Design review of an antibody Fv against a Bacteroidota IPExxxVDY family protein

Target sequence: MRFRASFCDPFQPEIIELKGITTAAEALSFFQQVPWLNYLERMAGASHDAIFYAPSFEVENQANQHGLSISVAGEPQEYEFYVFYKRPKKVRKLFGLVEVLHPNYLSEIHGQTLQEAGEYLNALLRNDLDYLTTRVP

Starting Fv: VH: EVQLVQSGAEVKKPGESLKISCKGSGYRFKFSYIGWVRQMPGKGLEWMGDIYLYNSKTYYSEKFKVQVTISADKSISTAYLQWSSLKASDTAMYYCARLGLAGPGSSLYWGQGTLVTVSS VL: DIVMTQTPLSLSVTPGQPASISCRSSQSFLESRGKRLLHWYLQKPGQSPQLLIYEASLHLEGVPDRFSGSGSGTDFTLKISRVEAEDVGVYYCMQRFKADITFGQGTKVEIK

Predicted structure:
């Protein structure tokens, strides 16, 4: 399976395309190396005008367009991870009579730990869609 | 799941004080910014400023910095917009909105609005 | 200061015809693909604004396919392929840049 990844650095205006990341192992390695707590510490000490984004890591499976955006919010002493799940999804309309494909259906889960966010990422990287759709429906 | 419920419409006279509220639901709200937006009759949307509920740190648009006070009580997930002395020109609809730091759709939820009418 | 400029400010459309609304940001570094900062809101008569398009081009669930957003850098466009009566209202682009938030002036869309 091949992946596309990007990173939002809070102190840089541009989204960083991670062209060297195409495999599951590479994506996982990058995620594990993100200094999430260091970013929170630096953001807490920064002026309002210095911050462009929350720090976030994005990964998409190029075979099926399922993707995650993983970010952190809060303070160094109290924070939580947010996981956004984007994928093609059939949704029902007209009181369940018609199914329509939404090419970029978005759902989210808040209040996650770093470990839980890593579990969602691992599920995406092994293409465990049942895990993802059950937990972020 | 996330809702913003604003206090009811107000009819005031010039010189009176006013504090309006915006209540959100749940603990997930505490790491969010709550913004205030003014819409004067027949006019567009103007961002006034916001507050980070966790620590009550505020940011004001320069236009509104001395005109209003934004505050919060994170224990009840509520943000406030306050005037010490209302003017007729403060007549407007005031919306609150959730502005998060994380993820797509950072301004997904608007309150229903609070109409403030200031007339002698 | 960031200025968001919308054109046109008013649009009167025959039902079923297309509409196009432009939004330009004064902040030039958005040319580096900062689409993630640009959102479109619709305020229907008598209602609060509602998010229509996020990150320049992405739909929320329930947004009709006749709406499309595009653009990058400083220039963004919202298109309605066939305007319907329920599309009447004022359309605002909004950009969140760092912690600053700026709305365009709004584009009023009416049915002719």
């Amino acid at each position: 399976m091949r992946f596309r990844a990007s990173f939002c650095d809070p102190f840089q205006p541009e989204i960083i395309e991670l062209k060297g990341i195409t495999t599951a192992a590479e994506a996982l390695s990058f995620f594990q190396q993100v200094p999430w707590l260091n970013y929170l510490e630096r953001m807490a000490g920064a002026s309002h005008d210095a911050i462009f984004y929350a720090p976030s890591f994005e990964v998409e499976n190029q075979a099926n367009q399922h993707g995650l955006s993983i970010s952190v919010a809060g303070e160094p002493q109290e924070y939580e991870f947010y996981v956004f799940y984007k994928r093609p999804k059939k949704v029902r309309k007209l009181f369940g009579l018609v199914e329509v494909l939404h090419p970029n259906y978005l759902s989210e889960i808040h209040g996650q730990t770093l470990q839980e966010a890593g579990e969602y990422l691992n599920a995406l990287l092994r293409n465990d869609l049942d895990y993802l759709t059950t937990r972020v429906p | 799941e996330v809702q913003l419920v604003q206090s009811g419409a107000e009819v005031k006279k010039p010189g009176e004080s006013l504090k309006i509220s915006c209540k959100g639901s749940g603990y997930r709200f505490k790491f969010s910014y709550i913004g205030w937006v003014r819409q004067m009759p027949g006019k567009g949307l103007e961002w006034m400023g916001d507050i980070y509920l966790y620590n009550s740190k505020t940011y004001y648009s320069e236009k509104f910095k001395v005109q209003v006070t934004i505050s919060a009580d994170k224990s009840i997930s509520t943000a406030y917009l306050q005037w010490s002395s209302l003017k007729a020109s403060d007549t407007a609809m005031y919306y609150c909105a959730r502005l998060g730091l994380a993820g797509p759709g950072s301004s997904l939820y608007w309150g229903q609005g609070t109409l403030v009418t200031v007339s002698s | 200061d960031i200025v968001m400029t919308q054109t046109p400010l008013s649009l009167s459309v025959t039902p079923g015809q297309p509409a196009s609304i432009s939004c330009r940001s004064s902040q030039s570094f958005l040319e580096s693909r900062g689409k993630r900062l640009l959102h479109w809101y619709l305020q229907k008569p008598g209602q609060s604004p509602q998010l229509l398009i996020y990150e320049a081009s992405l739909h929320l669930e329930g947004v009709p396919d006749r709406f499309s957003g595009s653009g990058s850098g400083t220039d963004f466009t919202l298109k309605i392929s066939r305007v319907e009566a329920e599309d009447v209202g004022v359309y605002y682009c909004m950009q969140r840049f760092k912690a600053d938030i700026t709305f365009g002036q709004g584009t009023k869309v009416e049915i002719k």

The site on this IPExxxVDY family protein spans strands, loops and a helical stretch. In the starting model, CDR-H3 lies against the target's hydrophobic strand residues Tyr82, Phe84 and Leu106, while CDR-H1 and CDR-H2 meet an acidic patch of Glu75, Glu78 and Glu80. CDR-L3 covers the stretch from His48 to Phe52, CDR-L1 reaches Ile15, Tyr53 and Glu58, and CDR-L2 sits by Asn104 and Tyr105.

Binder residues are marked VH or VL and numbered sequentially along each chain; unmarked residues belong to the target. Every structure and every effect on binding here comes from computation, not experiment. Each step alters the parent sequence, meaning the best design up to that point.

The first step is VH Gly103Pro/Pro104Val in CDR-H3, where the glycine only grazes Ser71 and Phe84 and the proline rests on Phe84 and Leu106. Modelled against the target, this variant shows a gain in affinity. VH Pro103 now contacts Cys8, Ile15 and Tyr53, and VH Val104 keeps Phe84 and Leu106 while adding Ser69. Hydrogen bonds rearrange elsewhere, and VL Glu55 gains a salt bridge to Lys86. Wider nonpolar coverage probably helps, though neither swap can be credited alone. Both are carried forward.

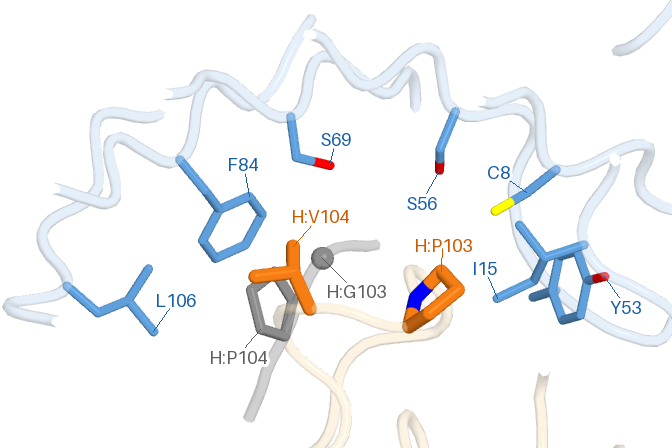
VH Gly103Pro/Pro104Val near Cys8, Ile15, Tyr53, Phe84 and Leu106, with old side chains gray, new ones orange and target residues blue. Throughout, dashed lines are the polar contacts of just the one model drawn; some don't hold up in repeat predictions, and the text doesn't count them.

VH Phe31Asn/Leu101Tyr replaces a CDR-H1 ring that spans Ala73, Gly74, Glu78, Tyr79 and Glu80, and a CDR-H3 leucine that touches Ala54. The prediction flags affinity as down. VH Asn31 contacts only Glu80, with a hydrogen bond, while VH Tyr101 bonds to His48 and lies against Tyr53 and Ala54. The new bonds may not repay the loss of the ring's broad contact, but the tyrosine could also be at fault.

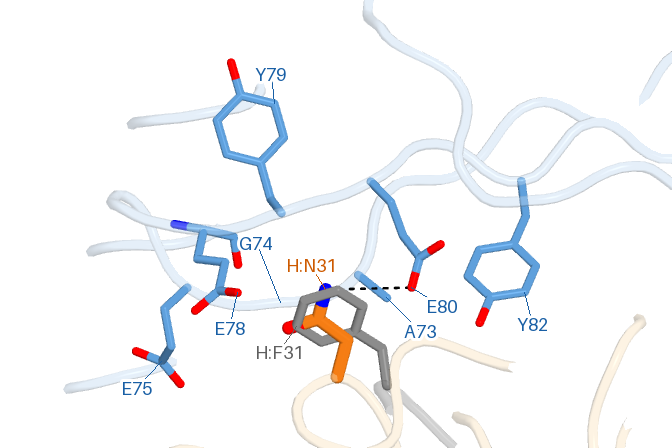
VH Phe31Asn beside target Ala73, Gly74, Glu78, Tyr79 and Glu80.

VH Asn55Trp changes a CDR-H2 residue that hydrogen-bonds to Glu75. In terms of predicted binding, it is a large setback from the parent sequence. The tryptophan leans on Ala44 and Glu75 without that bond, and CDR-H3 loses contacts with Cys8, Ile15 and Ala54. Its bulk seems to unsettle the neighbouring loop, outweighing new contacts that other VH residues make with His48 and Glu75.

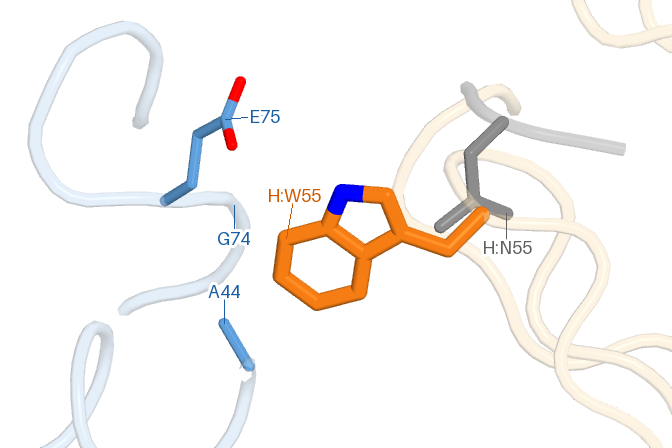
VH Asn55Trp with target Ala44, Gly74 and Glu75.

VL Arg33Asn sits in CDR-L1, where the arginine bonds to the Pro13 backbone and lies along Pro13 and Tyr53. Computed affinity for the target after this swap is improved. The asparagine keeps the backbone bond, touches Ile15 and hydrogen-bonds to Tyr53; elsewhere, VH Tyr33 reaches His48 and VL Lys98 reaches Ile51. A shorter, neutral side chain apparently fits better between these target loops. The swap joins the parent sequence.

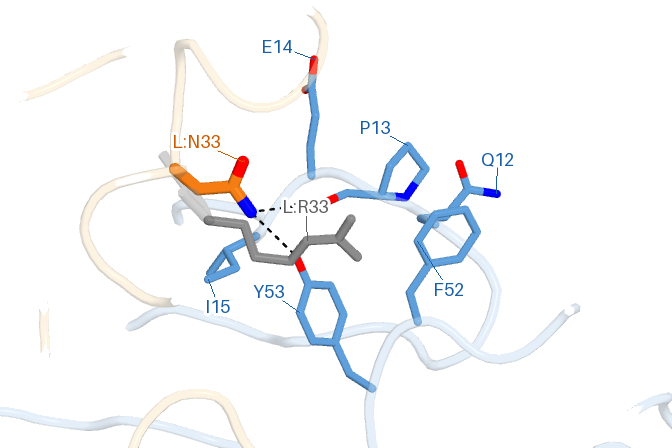
VL Arg33Asn among target Pro13, Ile15 and Tyr53.

VL Asn33Arg/Lys98Ile reverses that swap beside Pro13, Ile15 and Tyr53, and replaces a CDR-L3 lysine that bonds to the Asp49 backbone while lying against Asp49, Ile51 and Phe52. Assessed in the model, this binder falls far short of the parent sequence. The arginine holds only Pro13, and the isoleucine keeps Ile51 and Phe52 but loses Asp49. Undoing the earlier gain probably explains part of the drop, and the missing Asp49 bond may add to it.

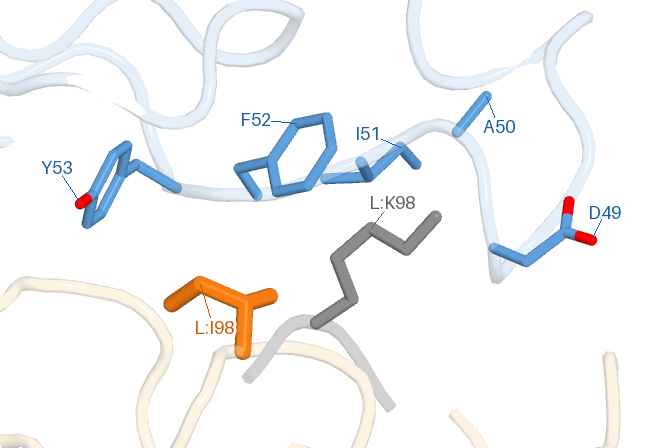
VL Lys98Ile next to target Asp49, Ile51 and Phe52.

VL Lys98Thr alters just that lysine, with its hold on Asp49, Ile51 and Phe52. Against the target, the variant shows a predicted loss in affinity. Threonine makes no lasting contact, and the adjacent VL Phe97 comes away from Phe52. The lysine's length seems to matter, offering a carbon chain for the nonpolar residues while reaching the Asp49 backbone.

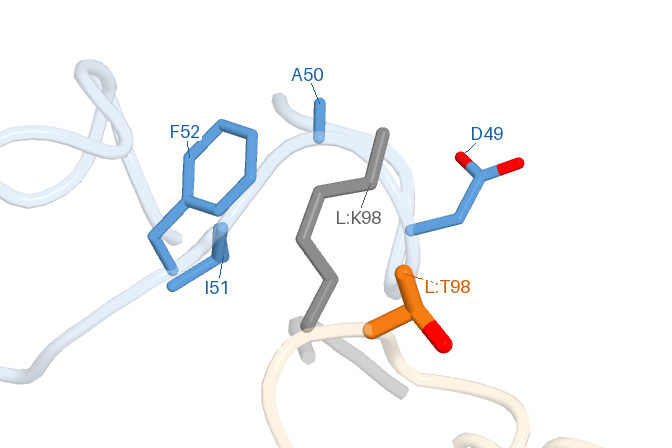
VL Lys98Thr with the target stretch from Asp49 to Phe52.

VH Phe31Leu/Gly105Tyr changes the ring over Ala73, Gly74 and Glu78 to Glu80, along with a CDR-H3 glycine that brushes Phe84. Predicted affinity comes back sharply down. The leucine retains only Gly74, and although the tyrosine meets Tyr82 and Phe84, the Fv shifts on the target and CDR-H2 trades bonds to Gly74 and Glu78 for one to Glu75. Lost aromatic coverage, crowding by the tyrosine, or both could be responsible.

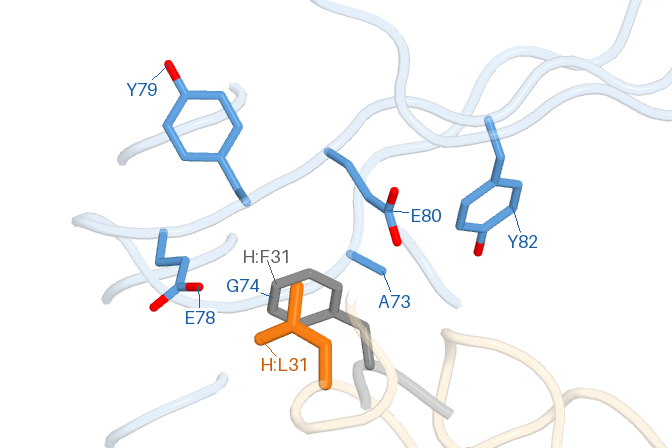
VH Phe31Leu facing target Ala73, Gly74, Glu78, Tyr79 and Glu80.

VH Tyr27Ser/Tyr52His replaces a CDR-H1 tyrosine that skims His110 and a CDR-H2 tyrosine bonded to the Gly74 backbone. For modelled binding, this is a move backward from the parent sequence. The serine gains a hydrogen bond to His110, but the histidine loses Gly74 and scarcely meets Glu75. The salt bridge from VL Glu55 to Lys86 also goes. Histidine may be too short to reach the backbone, though the two swaps are not tested apart.

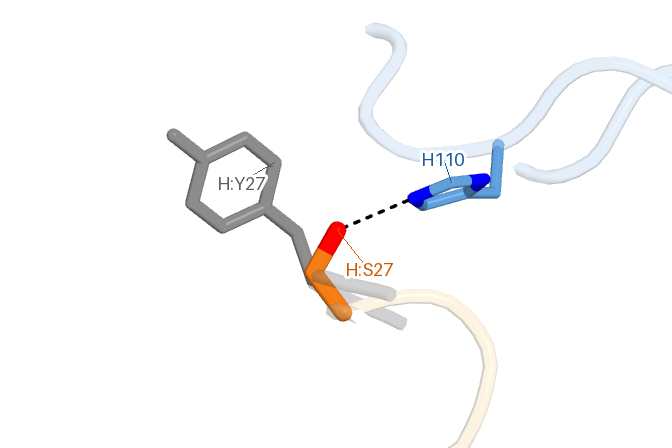
VH Tyr27Ser beside target His110.

VH Val104Glu/VL His59Gln changes the valine seated on Phe84 and Leu106 and a CDR-L2 histidine in faint contact with Asn104. Expected affinity after these swaps is greatly reduced. Neither new residue keeps a stable contact, VH Pro103 leaves Cys8, and CDR-L1 rearranges around Ile15. The likeliest cause is the cost of putting a carboxylate on a hydrophobic patch, although the glutamine's share is unknown.

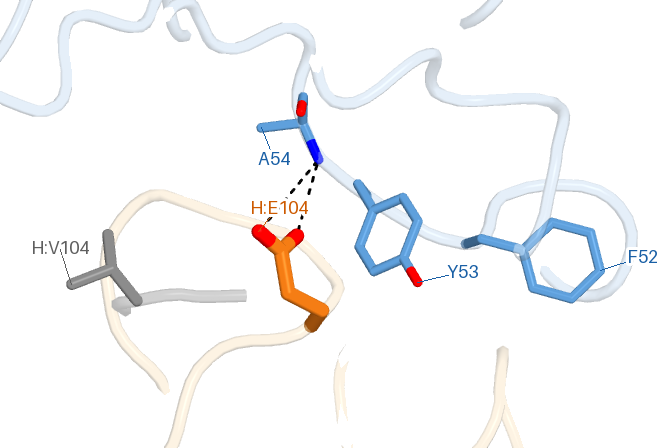
VH Val104Glu, with the old binder laid onto the new pose, and target Phe52, Tyr53 and Ala54.

VH Asp50Tyr replaces a CDR-H2 aspartate that hydrogen-bonds to His48. On assessment, the binder is predicted to perform much like the parent sequence. The tyrosine only grazes His48, and VH Tyr33 loses its contact there too. This suggests that the aspartate's bond contributes little overall, though the contacts show nothing that offsets its loss. The parent sequence keeps the aspartate.

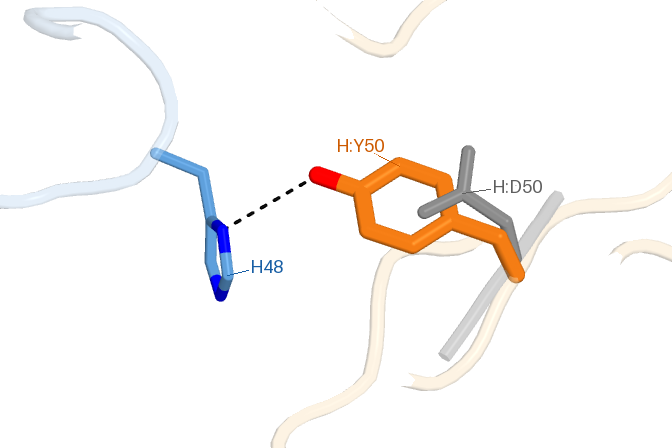
VH Asp50Tyr near target His48.

VH Asn55Pro/VL Asn33Ser changes two asparagines, the first bonded to Glu75 and the second engaging Pro13, Ile15 and Tyr53. Computed against the target, the variant loses affinity. The proline has no steady partner, while the serine moves its hydrogen bonds to Glu14 and the Ile15 backbone. Proline cannot donate a hydrogen bond to Glu75, which is a plausible cost, but the serine's change of partners may also count.

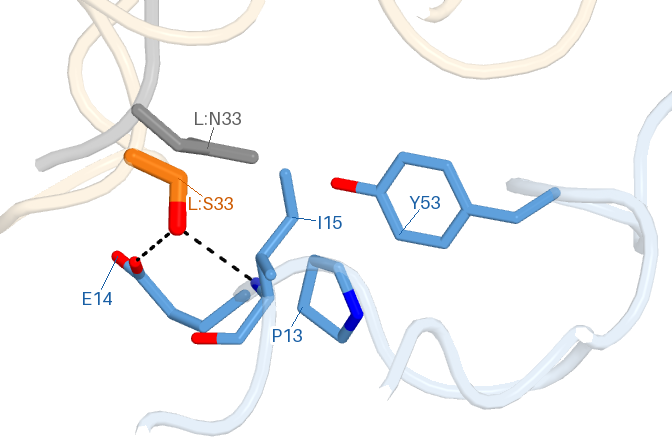
VL Asn33Ser with target Pro13, Glu14, Ile15 and Tyr53.

VH Arg28Thr/Leu53Pro replaces a CDR-H1 arginine resting on His110 and a CDR-H2 leucine with no regular target contact. The prediction marks affinity as up. The threonine sits against Glu80 and hydrogen-bonds to it, while the proline stays off the target. A short hydroxyl side chain may suit this acidic edge, and proline may steady its loop, but their contributions cannot be separated. Both enter the parent sequence.

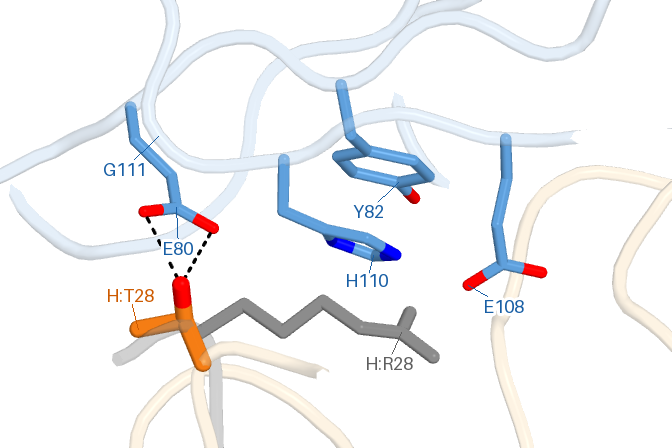
VH Arg28Thr among target Glu80, Tyr82, Glu108 and His110.

VH Asn55Leu exchanges the asparagine bonded to Glu75 for a nonpolar residue of similar size. In predicted binding, it falls behind the parent sequence. The leucine hardly engages Glu75, and VH Arg98 loses its salt bridge to Glu108, though VH Lys57 gains a bond to the Ala46 backbone. Tryptophan, proline and leucine all forfeit the Glu75 hydrogen bond, which points to a need for the amide's polar contact.

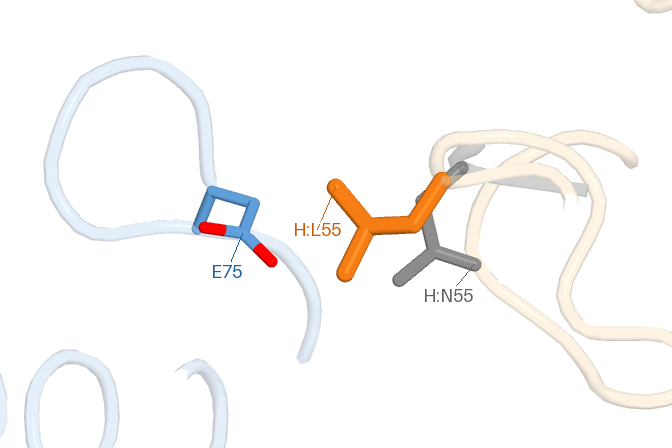
VH Asn55Leu beside target Glu75.

VH Thr28Trp/VL Lys98Gln changes the threonine bonded to Glu80 and the lysine along Asp49, Ile51 and Phe52. Modelled affinity after this pair is much reduced. The tryptophan spreads over Glu78 to Glu80 without the hydrogen bond, and VH Phe31 loses Ala73 and Tyr79, perhaps because the rings compete for space. The glutamine keeps Phe52 and the Asp49 backbone bond but gives up Ile51, so either swap could contribute.

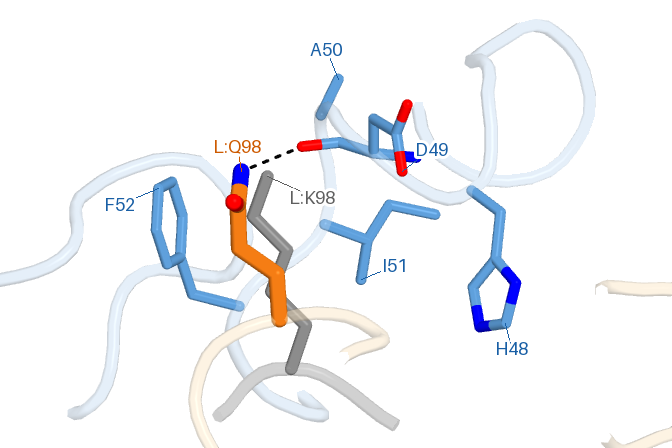
VL Lys98Gln with target Asp49, Ile51 and Phe52.

The best design overall carries VH Arg28Thr/Leu53Pro/Gly103Pro/Pro104Val and VL Arg33Asn. It is predicted to bind far better than the starting Fv, and its interface is modelled with confidence.

Final Fv: VH: EVQLVQSGAEVKKPGESLKISCKGSGYTFKFSYIGWVRQMPGKGLEWMGDIYPYNSKTYYSEKFKVQVTISADKSISTAYLQWSSLKASDTAMYYCARLGLAPVGSSLYWGQGTLVTVSS VL: DIVMTQTPLSLSVTPGQPASISCRSSQSFLESNGKRLLHWYLQKPGQSPQLLIYEASLHLEGVPDRFSGSGSGTDFTLKISRVEAEDVGVYYCMQRFKADITFGQGTKVEIK

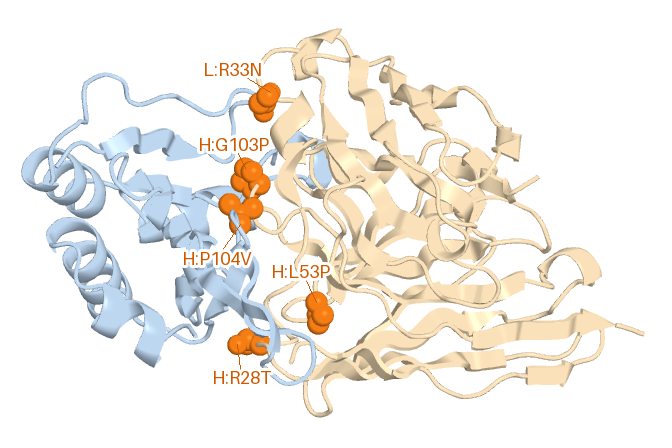
The final complex, with the target pale blue, the binder pale orange and side chains that differ from the start as orange spheres.

The predictions favor a compact nonpolar CDR-H3, with VH Pro103 against Cys8, Ile15 and Tyr53 and VH Val104 on Phe84 and Leu106. Around it they favor small, neutral hydrogen-bonding residues: VL Asn33 at the Pro13 backbone, VH Asn55 at Glu75, and VH Thr28, introduced together with VH Pro53, at Glu80. They also favor keeping the long VL Lys98 along Asp49 to Phe52, the VH Phe31 ring across the acidic patch, and VH Tyr52 at Gly74. Single swaps support the choices at VL 33, VL 98 and VH 55 and show that VH 50 tolerates tyrosine; the rest is inferred from pairs. The models argue against hydrophobic replacements at VH 55 and a short side chain at VL 98, and, less certainly, against negative charge at VH 104 and large rings at VH 28 or VH 105.